The target is DNA replication protein DnaC from Bacillota.

Target sequence: MNQAAAIPLYAKELKLPTFADYPVVIRQATDQGWGYEEFLAAMLAREAASRKKRQIARRVKLARFPFQKTLEEFKFEALPHVQEALVWELAAGEFIKRRENIVMIGNPGTGKTHLSIALGLKACVHGYSVRFFTAAGLVTKMAEAQDEKRLGRMLKELSRVNLLIVDELSYIALPRQSAEFLFQVISERSERGSVIINTNLDFSKWEEIFGDRMLAAALVDRVTFKSHILNMNAESYRLKQRQKARGG

Starting binder sequence: MTREERIKELIEKIESVIEGIAFWIEQLKEEKDGAQRELIKQAIEYLIIYLKDLIKELKEALQ

Here is the predicted structure of the unmutated complex.
């Protein structure tokens, strides 16, 4: 068989699409004086890098982020209670490996959604599966799954996701069944995966969301166990005035 | 679930909640930001409420 004809055929059969570009790599190898092993390693590295990139793109697509904003775009200047170095440490993804959680608490418009999406994107790059929901959207999907008698399958599928992001947990009162759904999802993740929860309500108000003090307390236990709490409230106007006076 | 299995499960939960309280007390010792300290205190308060309820359930299971 002619080698020039065989290489593209085998590359297609073995699903190695970057191998079709082997003439470019041969020229590089010739120009740089590579041995056979260096050439082979370069071909494999190109295919491995292409597969990694496609796998990342698939994870990002499956996460269903409402928009894509990166951690590099995030502005920490207005968030005096958040240490930027800690956020970059979280972005390395070790908290997901350790099955730790993150609770982001702060007023609307302080960047909680941006930061959770940014951390979710980093998790996808690191090889973790991610799913993004608003709290209301997740509850709606679980109610639909229960009506269709597939809630057990849905809960099992969610428990296998490395990072679950629950956004917009707010003071909109949840029916008792909806609060129990959220508790089920989070409880199934104990020792199996991580959750990021975004809310504008500090813990003292979680009883109002869940309509049951014991359910709220049990949830606080689950999400905070050896985990992270980020205060996402913005700098106060009075503090900004003092800082301007000193800077001035 | 048998009575003995329920008792074991409650004891494990109690131990876990106590570990959680200890963890956040240590975090509170290191935290200097007043707003962050208040969030940690709220978490600890809820853990104590949960612990009290678990102890009540354990007492009932032992009867």
């Amino acid at each position: 068989m002619n080698q020039a004809a065989a290489i593209p055929l085998y590359a297609k059969e073995l699903k190695l699409p970057t191998f079709a570009d082997y003439p470019v790599v041969i020229r590089q190898a010739t120009d740089q004086g590579w041995g056979y092993e260096e050439f082979l390693a370069a071909m494999l590295a190109r295919e491995a890098a292409s597969r990694k990139k496609r796998q990342i793109a698939r994870r990002v697509k499956l996460a269903r982020f409402p928009f894509q904003k990166t951690l590099e775009e995030f502005k920490f200047e207005a968030l005096p209670h958040v240490q930027e170095a800690l956020v970059w440490e979280l972005a390395a993804g070790e908290f997901i490996k350790r099955r730790e959680n993150i609770v982001m608490i702060g007023n609307p418009g302080t960047g909680k959604t941006h930061l959770s999406i940014a951390l979710g994107l980093k998790a996808c790059v690191h090889g973790y599966s991610v799913r993004f929901f608003t709290a209301a959207g997740l509850v709606t999907k679980m109610a639909e799954a229960q009506d269709e008698k597939r809630l057990g399958r849905m809960l099992k599928e969610l428990s296998r996701v490395n990072l679950l992001i629950v956004d917009e947990l707010s003071y909109i009162a949840l029916p008792r069944q909806s609060a129990e759904f959220l508790f089920q999802v989070i409880s199934e993740r104990s020792e199996r995966g991580s959750v990021i929860i975004n809310t504008n309500l500090d813990f003292s108000k979680w009883e109002e969301i869940f309509g049951d003090r014991m359910l709220a307390a049990a949830l606080v236990d689950r999400v905070t166990f050896k985990s992270h709490i980020l205060n996402m409230n913005a700098e106060s106007y009075r503090l900004k005035q003092r800082q301007k006076a000193r800077g001035g | 679930m048998t009575r003995e299995e329920r008792i074991k499960e409650l004891i494990e939960k109690i131990e876990s909640v106590i570990e959680g309280i200890a963890f956040w007390i240590e975090q509170l010792k290191e935290e200097k930001d007043g707003a962050q300290r208040e969030l940690i205190k709220q978490a600890i308060e809820y853990l104590i409420i949960y612990l009290k309820d678990l102890i009540k359930e354990l007492k009932e299971a032992l009867q």

All structures and effects on binding are computed, so they are presumably reasonable estimates but not measurements.

The first design carries p.Phe23Tyr in the binder's first helix, where phenylalanine rests against target Lys226. Introducing it sharply lowers predicted affinity relative to the starting binder, which remains the template. Tyr23 only grazes target Ser227, and binder Glu19 leaves target Phe225, suggesting that the added hydroxyl displaces the ring.

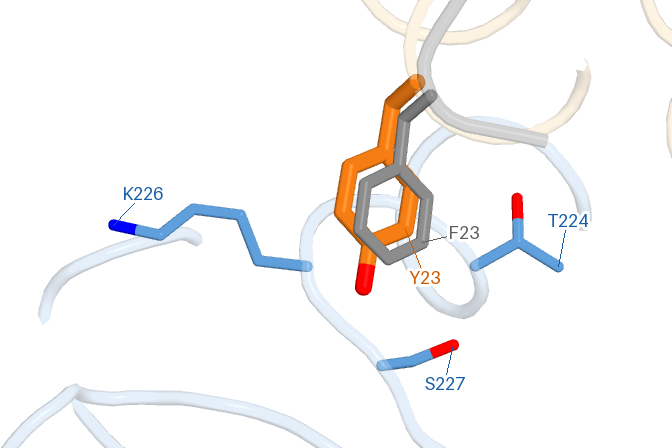
Binder p.Phe23Tyr near target Lys226 and Ser227, with the old side chain gray, the new one orange and target residues blue. Each close-up shows one of several predicted models, with close polar atoms joined by dashes; the text follows the consensus of the predictions, so the two can differ.

The next design combines p.Glu19Val, at a first-helix contact with target Phe225, and p.Tyr46Asn, where a second-helix ring covers target Phe203, Ser204, Ala217 and Val220. Predicted engagement of the target wanes greatly. No reliable pose emerges. Losing the broad aromatic contact is a plausible cause, but neither substitution is isolated.

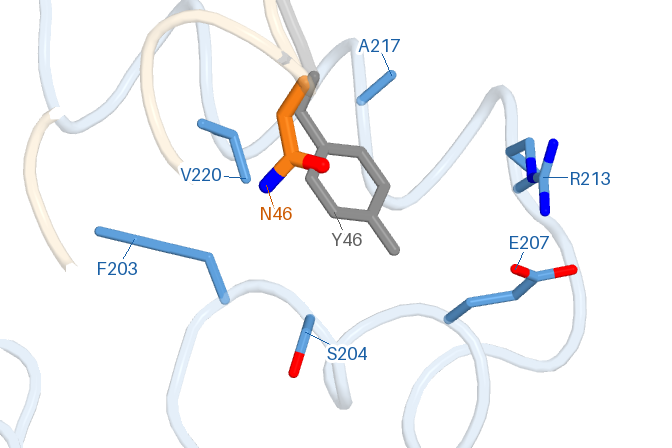
Binder p.Tyr46Asn, overlaid on the template's pose, near target Phe203, Ser204, Ala217 and Val220.

Substitution p.Val17Leu enlarges a first-helix residue that scarcely reaches target Asp221. Computed affinity worsens. Leu17 now meets Asp221, but binder Glu19 loses target Phe225, so the extra bulk may shift the helix.

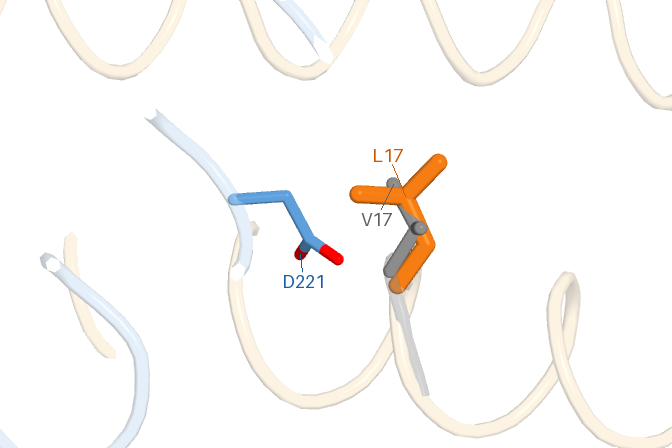
Binder p.Val17Leu beside target Asp221.

Another design pairs p.Ser16Met, where the first helix brushes target Phe225, with p.Tyr50Val, where the second lies against target Ala217, Ala218 and Asp221. Introducing both greatly lowers expected affinity. The binder cannot be placed with confidence, and the two effects cannot be separated.

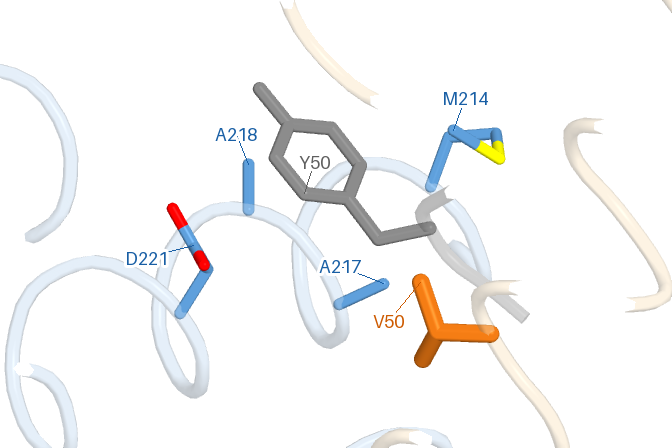
Binder p.Tyr50Val near target Ala217, Ala218 and Asp221.

With p.Phe23Gln, an amide replaces the ring lying on target Lys226. Modelled engagement falls steeply. Gln23 hydrogen-bonds to the Lys226 backbone and binder Asp53 gains a salt bridge to target Arg213, while binder Leu39 leaves target Asp202. As with tyrosine, added polarity seems a poor trade for nonpolar packing along the lysine.

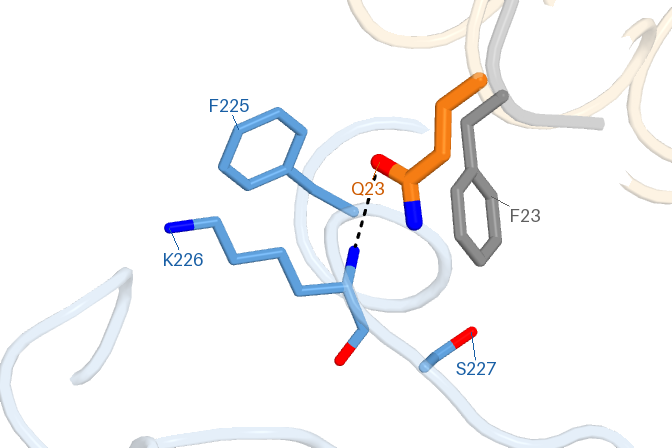
Binder p.Phe23Gln near target Phe225, Lys226 and Ser227.

Substitution p.Tyr46Glu puts a carboxylate in place of the ring spanning target Phe203, Ser204, Ala217 and Val220. Predicted affinity is much worse. There is no dependable pose, probably because this largely nonpolar patch offers little compensation for burying a charge.

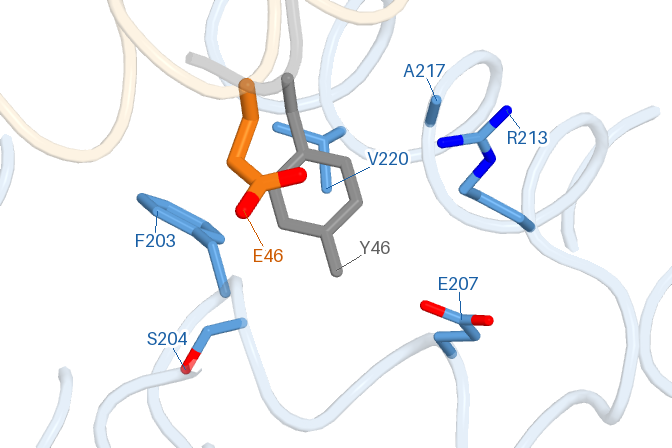
Binder p.Tyr46Glu near target Phe203, Ser204, Ala217 and Val220.

In the binder's loop, p.Asp33Glu lengthens a residue that touches and hydrogen-bonds to target His81. Introducing it greatly lowers computed affinity. The binder's placement becomes uncertain. Since the charge is unchanged, side-chain reach or loop geometry may be what matters.

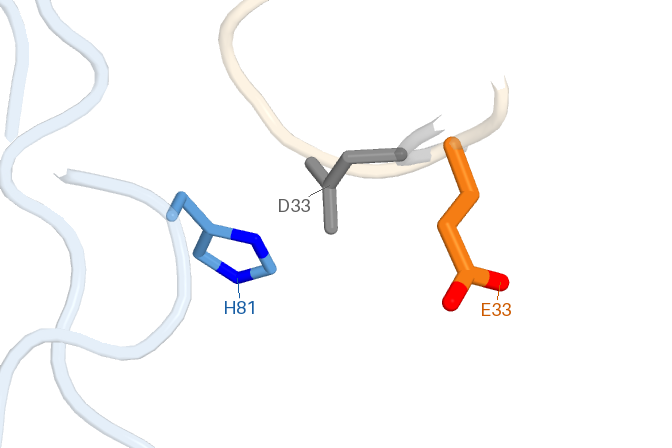
Binder p.Asp33Glu, overlaid on the template's pose, beside target His81.

Substitution p.Gly20Asn adds a side chain where the first helix only skims target Phe225. Predicted engagement intensifies, and this design becomes the template. Asn20 rests on Phe225 and hydrogen-bonds to target Thr224 and to both the side chain and backbone of target Asp221. The amide likely fills a gap lined with polar partners. Elsewhere, binder Asp53 pairs with target Arg213 and binder Lys13 no longer sits near the like-charged target Arg222, although some contacts with target Asp202 and Phe203 lapse.

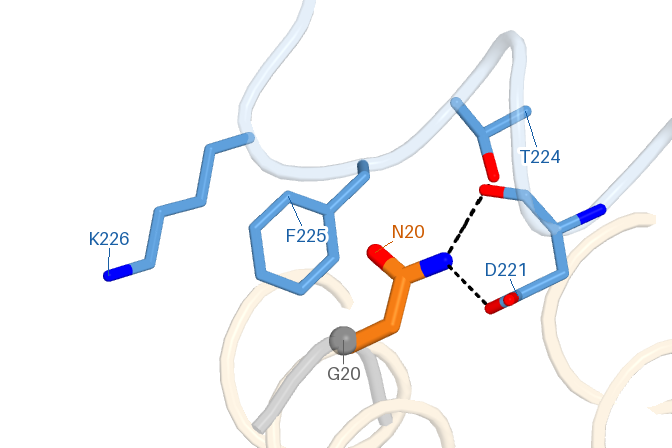
Binder p.Gly20Asn near target Asp221, Thr224 and Phe225.

Substitution p.Trp24Tyr alters a first-helix ring that hydrogen-bonds to the backbone of target Thr224 and contacts Thr224, Ser227, His228 and Ile229. Modelled affinity declines. Tyr24 bonds to the target backbone at both Thr224 and Ser227 but loses packing against Ser227 and His228, suggesting that the larger ring's coverage outweighs an extra hydrogen bond.

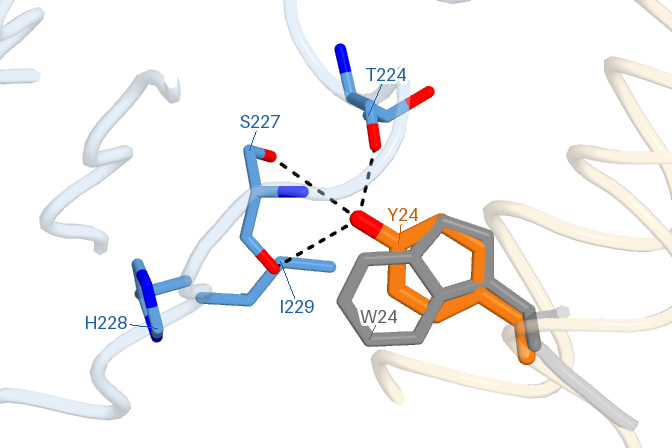
Binder p.Trp24Tyr near target Thr224, Ser227, His228 and Ile229.

With p.Tyr50Ile, a branched side chain replaces a ring that now touches target Met214, Ala217, Ala218 and Asp221. Introducing it raises predicted affinity, and it joins Asn20 in the template. Ile50 contacts only the alanines, while binder Leu39 and Gln42 regain contacts with target Asp202 and Phe203, respectively, and binder Asp53 loses its salt bridge. The second helix may settle differently around the smaller residue.

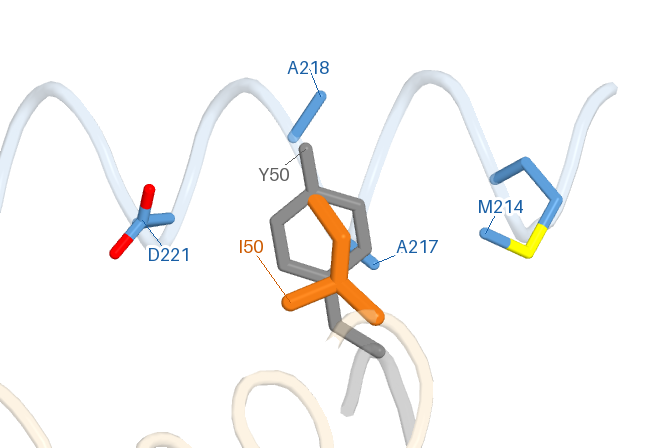
Binder p.Tyr50Ile near target Met214, Ala217, Ala218 and Asp221.

Substitution p.Ile49Glu places a charge at a second-helix position packed against target Arg213 and Met214. Expected engagement wanes sharply. Glu49 hardly reaches Arg213 and loses Met214. Nonpolar contact apparently counts for more here than an opposite charge, even though binder Asp53 recovers its salt bridge.

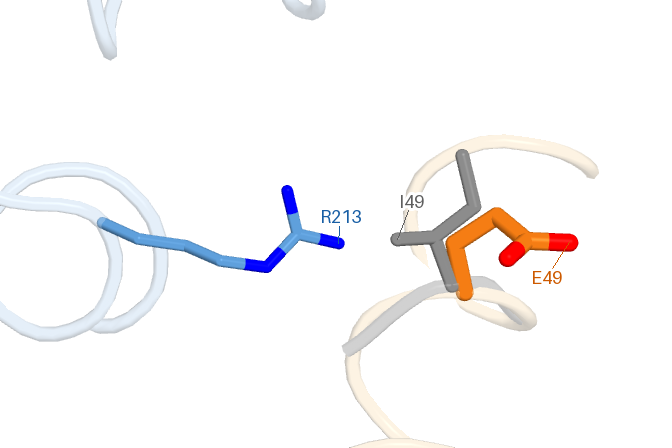
Binder p.Ile49Glu beside target Arg213, with the template overlaid on the new pose.

The next design combines p.Gln36Tyr, at a second-helix residue hydrogen-bonded to the backbone of target Ile229, with p.Ile50Tyr, over target Ala217 and Ala218. Computed affinity worsens. Tyr36 keeps the bond and adds packing, and Tyr50 reaches target Asp221, but binder Glu19 and Phe23 both lose target Lys226. The reversion alone could explain the decline, leaving the effect of Tyr36 unresolved.

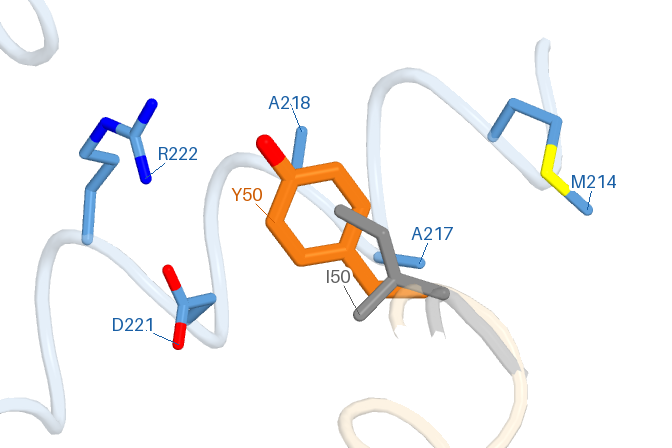
Binder p.Ile50Tyr near target Ala217, Ala218, Asp221 and Arg222.

The same reversion, p.Ile50Tyr, next accompanies p.Ala43Leu, at a second-helix contact with target Phe203. Introducing the pair raises modelled affinity, and both enter the template. Leu43 spans target Phe203 and Thr224, Tyr50 regains target Met214 and Asp221, and binder Tyr46 bonds to the backbone of target Ala217. Only Leu43 separates this design from the earlier, lower-ranked template with Asn20 and Tyr50, so leucine likely helps by filling space that alanine leaves open.

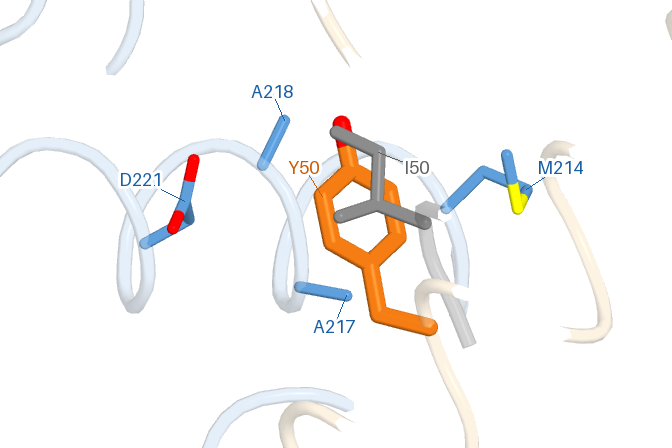
Binder p.Ile50Tyr near target Met214, Ala217, Ala218 and Asp221.

Substitution p.Val17Ala trims a residue that now leans on target Asp221. Predicted engagement persists essentially unchanged, and the template keeps valine. Ala17 makes only marginal contact, a loss perhaps offset by a new hydrogen bond from binder Ser16 to Asp221.

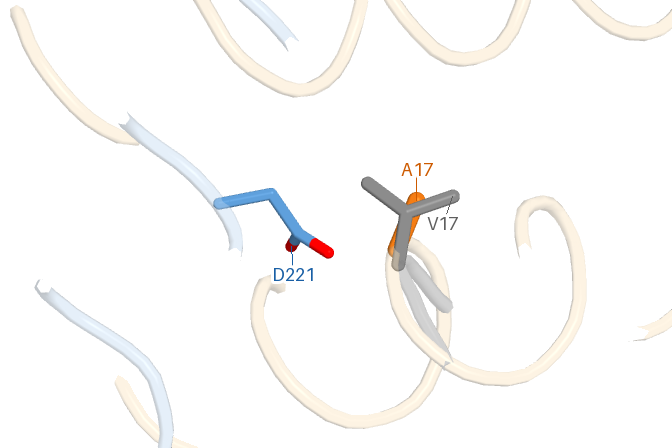
Binder p.Val17Ala beside target Asp221.

With p.Tyr50Met, a flexible chain replaces the ring covering target Met214, Ala217, Ala218 and Asp221. Expected affinity drops. Met50 loses Met214, and binder Tyr46 leaves target Phe203. Isoleucine also lacks the Met214 contact, so methionine's flexibility or the change at Tyr46 is the likelier cause.

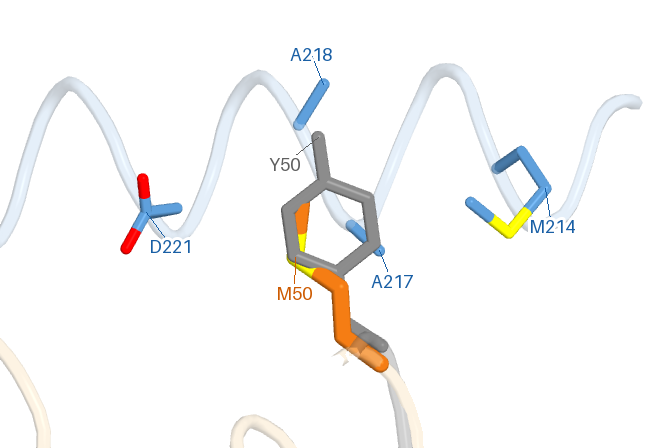
Binder p.Tyr50Met near target Met214, Ala217, Ala218 and Asp221.

Substitution p.Ser16Val changes a residue in glancing contact with target Asp221 and Phe225. Introducing it keeps predicted affinity about the same, and the template retains serine. Val16 packs against Phe225, but this contact apparently adds little.

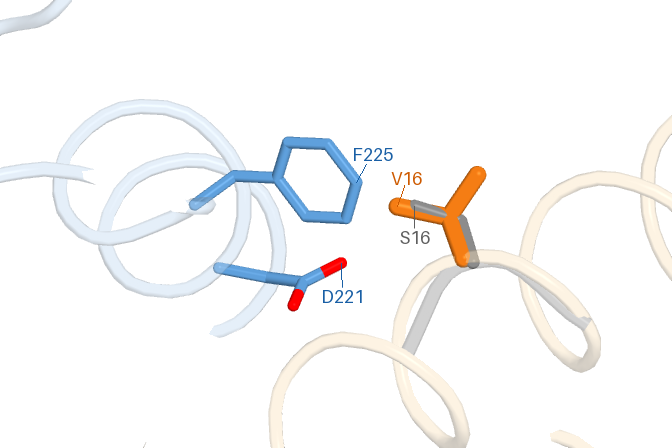
Binder p.Ser16Val near target Asp221 and Phe225.

The best design carries p.Gly20Asn and p.Ala43Leu, with Tyr50 restored. Its interface is modelled with confidence, and it is predicted to bind far better than the starting binder.

Final binder sequence: MTREERIKELIEKIESVIENIAFWIEQLKEEKDGAQRELIKQLIEYLIIYLKDLIKELKEALQ

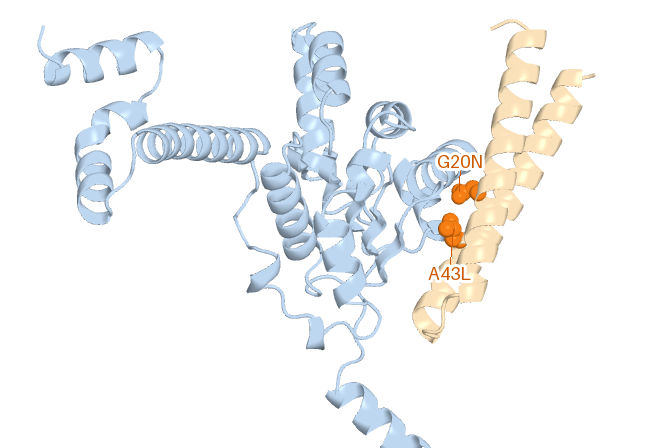
The final complex, with the target pale blue, the binder pale orange and the side chains from p.Gly20Asn and p.Ala43Leu as orange spheres.

The predictions favor a binder whose first helix offers a small amide at position 20, bonded to target Asp221 and Thr224, a nonpolar ring at 23 against target Lys226, and tryptophan at 24 along target Ser227 to Ile229. On the second helix, they favor leucine at 43 and tyrosine at 46 around target Phe203, and a hydrophobic residue at 49. Binder position 50 accepts tyrosine alongside Leu43, whereas isoleucine does better alongside Ala43; Ile50 with Leu43 is untested. In the loop, the short Asp33 suits target His81.

Binder positions 16 and 17 tolerate some small side chains, but leucine at 17 is disfavored. The predictions also argue against added polarity at 23, acidic residues at 46 or 49, a longer acid at 33, methionine at 50, and giving up broad packing for an extra hydrogen bond.